# Side-chain swaps in a nanobody against a Scytonemataceae lipoprotein

The target was a lipoprotein from Scytonemataceae, possibly a single domain of it: MVSVKKSLCLNYAIALLYLLTSCSVPYQTVRIKDVRKLENINISKASSQGNIHSISIRGTGKLDGTANIGLIVDGKLYKSEKAHNSINFKWDNDWYSNTAVIRYSPIDVKSGELTIDYRFHN

The starting binder was this nanobody, numbered sequentially along its chain: QVQLQESGGGLVQAGGSLRLSCTTSGLTNNGWEISWFRQAPGEEREFVGAILRSNGNTDYADSVKGRFTISRDNAKNTFYLQMNSLKTEDTAVYYCAAVDLLPPVRYDDYDYWGQGTQVTVSS

A model of the two together, with the target as the first chain:
Amino acid sequence: MVSVKKSLCLNYAIALLYLLTSCSVPYQTVRIKDVRKLENINISKASSQGNIHSISIRGTGKLDGTANIGLIVDGKLYKSEKAHNSINFKWDNDWYSNTAVIRYSPIDVKSGELTIDYRFHN
Amino acid sequence: QVQLQESGGGLVQAGGSLRLSCTTSGLTNNGWEISWFRQAPGEEREFVGAILRSNGNTDYADSVKGRFTISRDNAKNTFYLQMNSLKTEDTAVYYCAAVDLLPPVRYDDYDYWGQGTQVTVSS
């Protein structure tokens, strides 16, 4: 299989080699710095991407307690998940902006880890 | 059943200070977020800042950081916006809003809003 598939996508129309490669940007990872503190996470498309039409956001982790993970539009919660104990959520949304804000809001969290993976799609 | 009422607005000179209050009722758990927004004539509503009821954590818009402080008095179910070093561009109707963070939030009917209080900053 082709380990340099992203480069090949730009240079060749190769029928014999499955384009296991993608010209899209891979998922980016952000770790919540301190799960006991409110944190706004500003994420953006890669500079190489053109017009954005959707976004994928994945949350994984474990918390001793309860938090809210929200997607913010115009300063308001647009979409959220209750993050309690084992966290594994997926959002796939129409999205036309080059940026997004994810707000982590710990309501009663003693400890834990939480990772956000995101990908803008053009 | 959640009710919010802003008070404390008025006319103040640039460089001055003003404290707004948001008196709440019907907050049924400790997972509420209280937010302040403002809207000047002809402009879209702008986020000012927020506070978590549970732990007092705050967040602020860049335009007000260092000048505005949000605090709470849980015994009185009241939330405050202390506005210092006011500028003419801070002139707006100020709203408090509440959202319950414990159930999943949808983009419908879970946000509660006060009626607003006018703040006017004269030069």

All structures and outcomes here were computed, so the effect of each swap is a prediction rather than a measurement.

Trial 1. The first swaps were D59Q/L101Y. In the binder's CDR2, D59 lay against the target's L38, hydrogen-bonded to N40 and formed a salt bridge with R103. In CDR3, L101 rested on the target's N68 and bonded to it through its own backbone. With these swaps, the complex was predicted to form far less readily, and the start remained the working design. No reliable pose emerged. Glutamine gives up the charge behind the salt bridge, and tyrosine needs more room than leucine, so either could have been responsible.

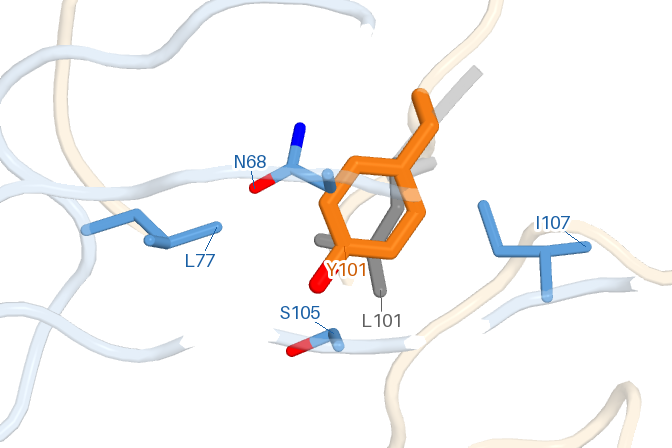
L101Y laid onto the earlier pose near target N68, L77, S105 and I107, with the old side chain gray, the new one orange and target residues blue. Here and below, any dashes link polar atoms that lie close in one sampled model; some don't hold up in repeat predictions, and the text doesn't count them.

Trial 2. S54D/L101N changed the same leucine along with S54, a CDR2 residue that sat against the target's I107 and hydrogen-bonded to its backbone. The target was expected to be held much more weakly, and the pair was dropped. The variant could not be placed with confidence. Aspartate cannot ordinarily donate a hydrogen bond as serine does, while asparagine makes a greasy position polar, and both were plausible costs.

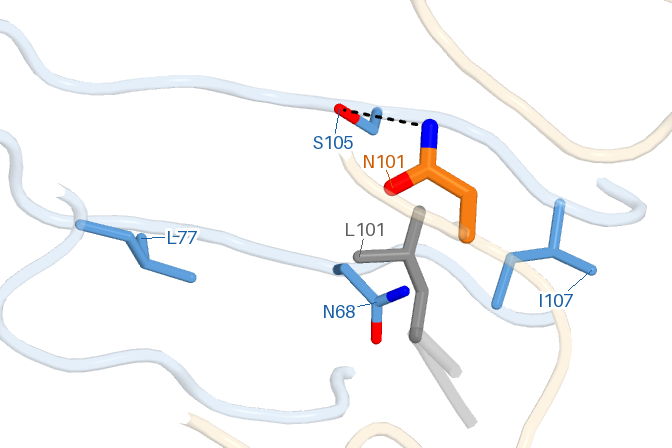
L101N with target residues N68, L77, S105 and I107.

Trial 3. L52G removed a CDR2 side chain that nestled against the target's L38, S105 and P106. The predicted verdict was a severely impaired binder, so leucine stayed. There was no dependable pose, but this swap came alone, which tied the loss to position 52. Glycine probably left a gap over the target's nonpolar leucine and proline, and may also have loosened the loop.

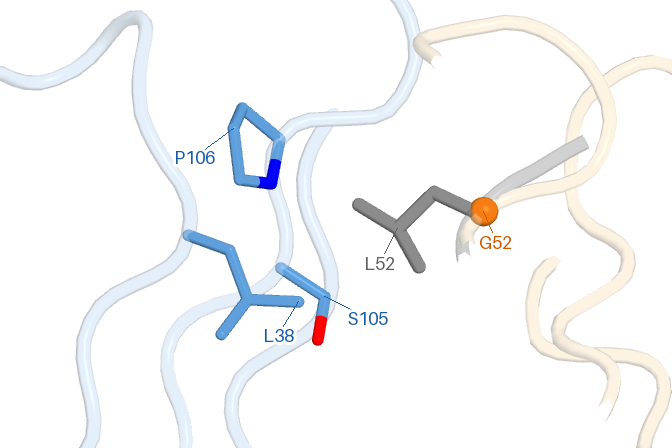
L52G laid onto the earlier pose beside target L38, S105 and P106.

Trial 4. L102P/P103I altered neighbors in CDR3, where L102 leaned on the target's I107 and P103 only grazed the target's S80. Binding was expected to fall far below that of the working design, which was kept. The variant found no convincing position on the target. Proline restricts the backbone, so shifting it by one residue may have reshaped the loop, besides removing a leucine well suited to an isoleucine partner.

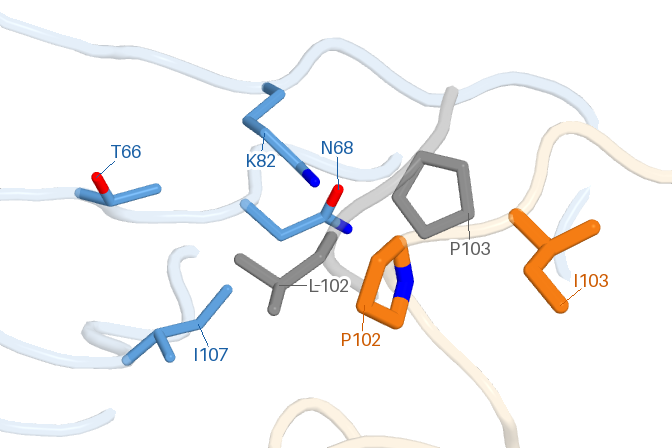
L102P/P103I with target T66, N68, K82 and I107.

Trial 5. Next came E33Y/Y107L. The binder's E33, in CDR1, formed a salt bridge with the target's R103, and its Y107, in CDR3, lay against the target's Y78. Predicted binding was greatly diminished, and neither swap was kept. With no trustworthy pose, the cause stayed open: a bulky ring might have fitted poorly at 33, or leucine might have been a poor substitute for the ring at 107.

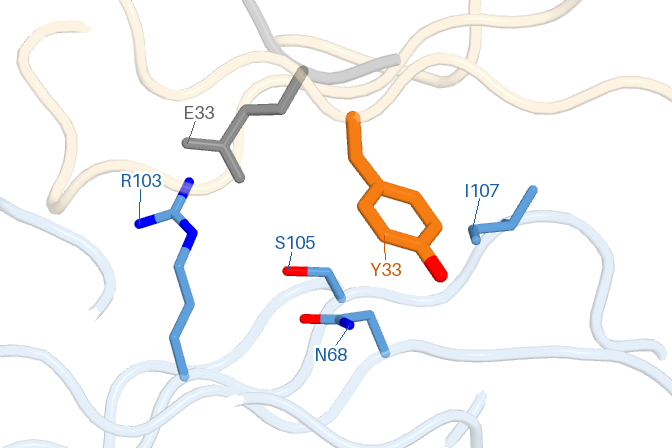
E33Y with target N68, R103, S105 and I107.

Trial 6. L52F/L101K replaced the binder's leucine over target L38, S105 and P106, and its leucine on target N68. The modelled complex formed far less readily, leaving the working design unchanged. No binding arrangement was well supported. Phenylalanine kept position 52 nonpolar but may have had the wrong shape, and lysine may have brought charge where it was unwelcome. The two effects could not be separated.

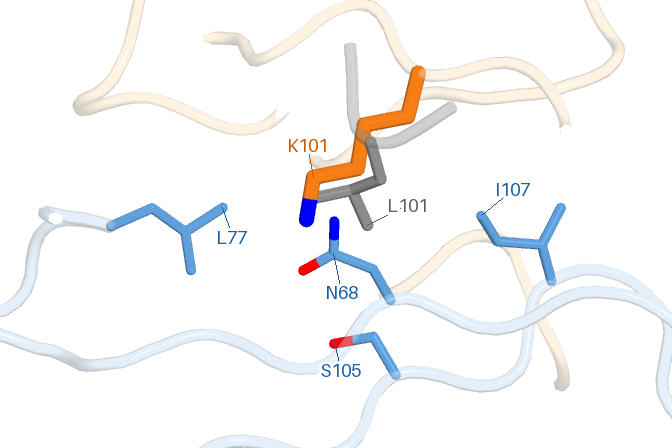
L101K laid onto the earlier pose near target N68, L77, S105 and I107.

Trial 7. G31D/S54A changed a CDR1 glycine that brushed the target's I107 and the serine that bonded to that residue's backbone. The predicted hold on the target was much weaker, and the swaps were discarded. The pose was again uncertain. Alanine is small but lacks serine's hydroxyl, so a lost hydrogen bond was one possible cause. Adding a charged side chain at 31 was another.

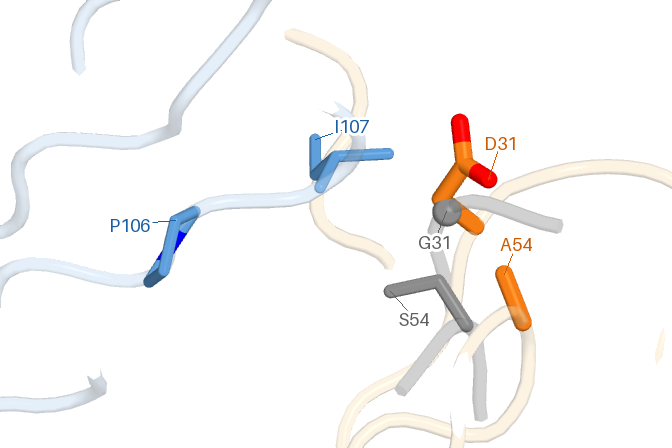
G31D/S54A beside target P106 and I107.

Trial 8. In N57D/D111A, the binder's N57 in CDR2 had hydrogen-bonded to the backbone of target L38, while D111 in CDR3 had made only glancing contact with target K76. The computed verdict was an impaired binder, and the working design stood. The nanobody took a different pose, with D57 making no lasting contact and A111 resting on the target's I107. Losing asparagine's hydrogen-bond donor may have released CDR2, though the swap at 111 could also have contributed.

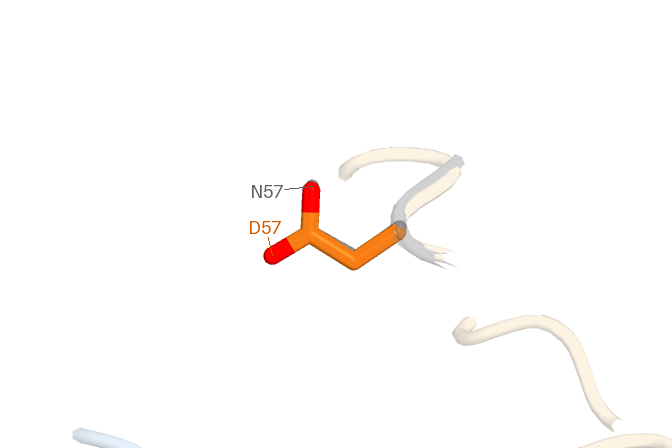
N57D with the old binder laid onto the new pose, and no target residue close enough to draw.

Trial 9. S54H/L101W put rings in place of the binder's serine at target I107 and its leucine at target N68. Binding was expected to decrease relative to the working design, so both were set aside. The drop was smaller than in the earlier trials at these positions, but no reliable pose was available to explain why. Neither position had yet accepted a replacement, although each had only been changed as part of a pair.

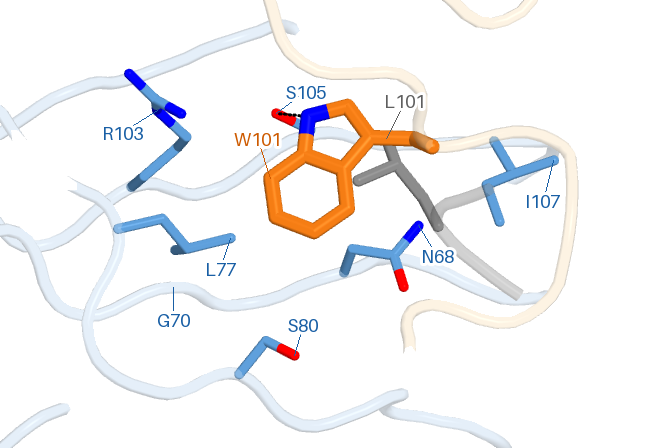
L101W among target N68, G70, L77, S80, R103, S105 and I107.

Trial 10. E33L/V105L replaced the glutamate paired with the target's R103 and a CDR3 valine that touched the target's L77 and bonded through its backbone to S80. Predicted binding was enhanced, and this became the working design. The binder's L33 now lay against target R103, and its L105 against target Y78 and K79. The salt bridge from 33 was therefore dispensable in this combination, perhaps because leucine could lie along arginine's nonpolar stem without tyrosine's bulk. The longer side chain at 105 may also have helped, and neither swap could claim the gain alone.

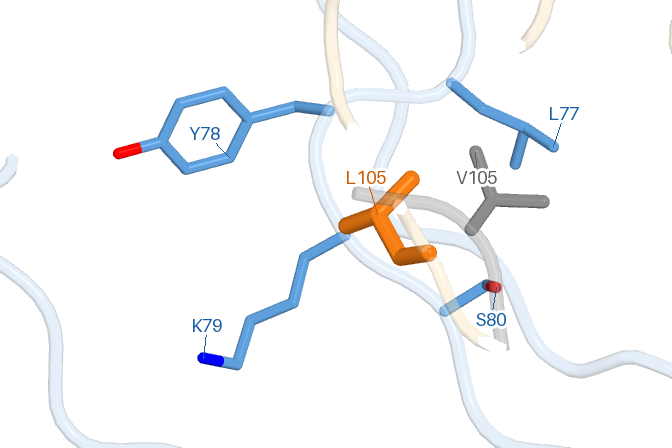
V105L with target L77, Y78, K79 and S80.

Trial 11. N57Q lengthened the CDR2 side chain that bonded to the backbone of target L38. The complex was predicted to form more readily, and the swap joined E33L/V105L in the working design. Q57 hydrogen-bonded to the backbone of both R36 and L38 in the target, and lay against K37. Glutamine keeps the amide that aspartate lacked in trial 8, and its extra carbon probably let it reach further along this target loop.

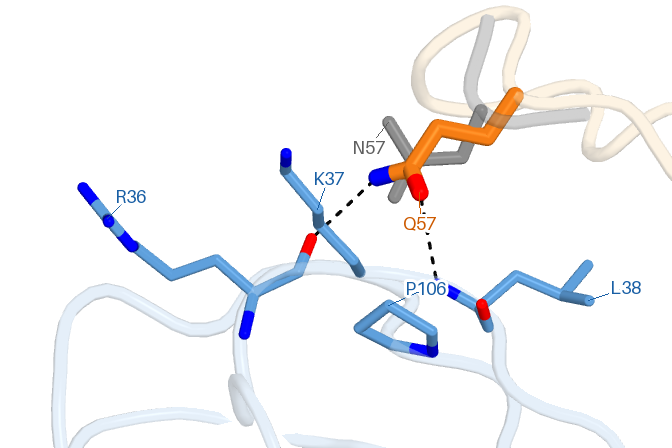
N57Q with target R36, K37, L38 and P106.

Trial 12. L102F/D111L changed the CDR3 leucine on target I107 and the aspartate that by now sat against target K76. The target was expected to be held far more weakly, and the working design was retained. The variant had no credible pose. Phenylalanine may have fitted less well than leucine at 102, and leucine at 111 removed a negative charge from beside a lysine.

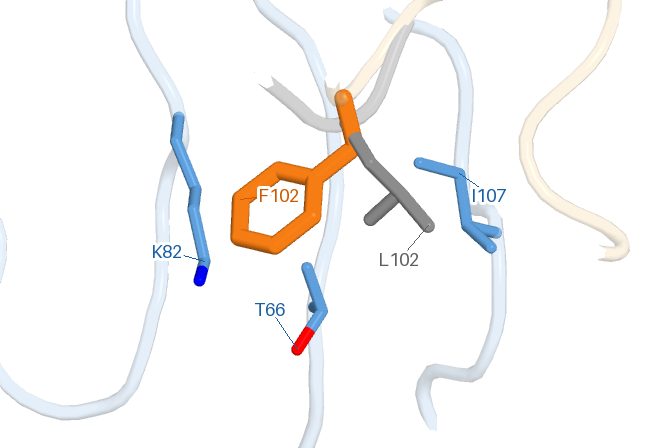
L102F laid onto the earlier pose near target T66, K82 and I107.

Trial 13. S54R/Y107H replaced the serine bonded to the target's I107 and the binder's Y107, which no longer touched the target consistently. The prediction was a badly impaired binder, and neither swap was adopted. No pose could be trusted. Like the other replacements at 54, arginine lacks a small hydroxyl to offer the target's backbone, which seemed a likely problem. The tyrosine might still have mattered by supporting its own loop.

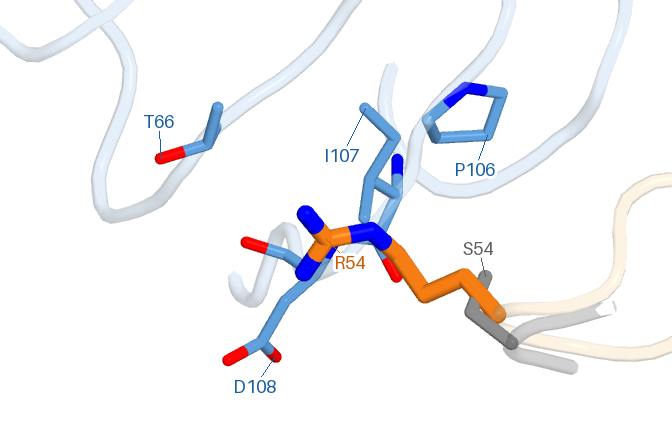
S54R laid onto the earlier pose near target T66, P106, I107 and D108.

Trial 14. P103K/D109S changed two CDR3 residues, neither in regular contact with the target. Binding was expected to rise above that of the working design, and both swaps were carried forward. K103 still made no lasting contact, and S109 only skimmed the target's K76 and L77. Nearby, however, the binder's L105 gained a backbone-to-backbone hydrogen bond with target S80, and its R106 gained a salt bridge with target E81. The benefit was probably indirect, with one or both swaps letting the loop settle more closely against the target's strand.

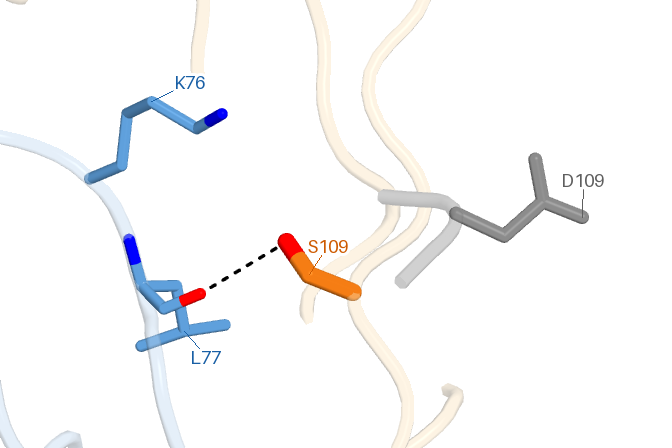
D109S with target K76 and L77.

Trial 15. L102E/P104Q replaced the CDR3 leucine on target I107 and a proline that rested on target E81 and K82. Predicted binding was sharply diminished, so the working design stayed. E102 formed a salt bridge with target K82, and Q104 touched and hydrogen-bonded to target E81. The binder's L101 moved against target I107, and its K103 made a backbone hydrogen bond to target S80. In CDR2, though, L52 lost contact with target S105 and N55 lost its bond to the backbone of target P106. The new polar contacts apparently could not make up for a disturbed fit elsewhere.

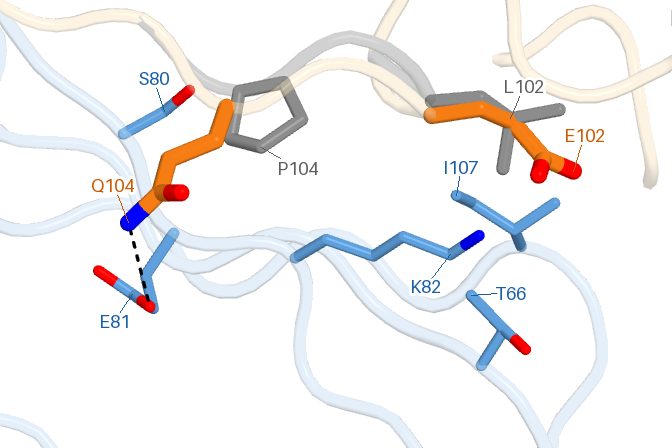
L102E/P104Q with target T66, S80, E81, K82 and I107.

The best design overall came from trial 14 and carried E33L/N57Q/P103K/V105L/D109S. It was predicted to bind far better than the start, with a confidently modelled interface.

Its sequence was: QVQLQESGGGLVQAGGSLRLSCTTSGLTNNGWLISWFRQAPGEEREFVGAILRSNGQTDYADSVKGRFTISRDNAKNTFYLQMNSLKTEDTAVYYCAAVDLLKPLRYDSYDYWGQGTQVTVSS

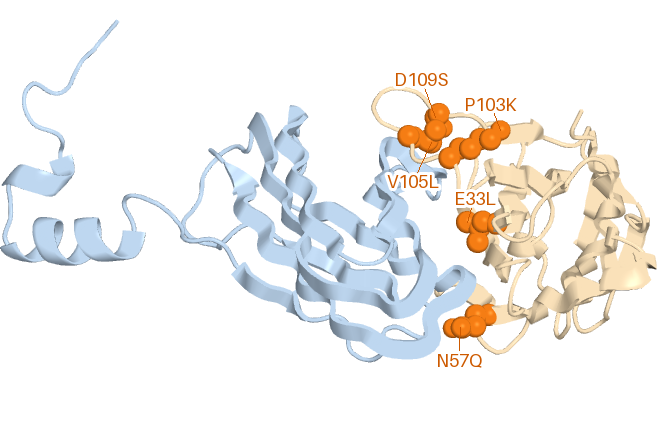
The whole final complex, with the target pale blue, the binder pale orange and side chains that differ from the start shown as orange spheres.

For this target, the predictions favor a CDR2 that combines nonpolar packing with hydrogen bonds to the target's backbone. That means leucine at binder position 52 over target L38 and P106, a small hydroxyl at 54 for target I107, and an amide at 55 for target P106. Position 57 favors the longer amide of glutamine, reaching target R36 and L38, while an acid at 59 pairs with target R103. Only 52 and 57 were tested alone, so the other preferences are less certain.

In CDR3, the predictions favor leucines at 101, 102 and 105, against target N68, I107 and L77 respectively, with P104 resting on target E81 and K82. The loop should be able to bond backbone to backbone with target S80, and to pair the binder's R106 with target E81 and its D111 with target K76. The binder's framework aromatics F37, F47 and W113 cover target G75 and K76.

The predictions argue against stripping the side chain from 52, and more tentatively against replacing S54, L101 or L102, or removing the acids at 59 and 111. They also warn against valuing a salt bridge for its own sake, since one improved design gave one up and a much poorer design gained one.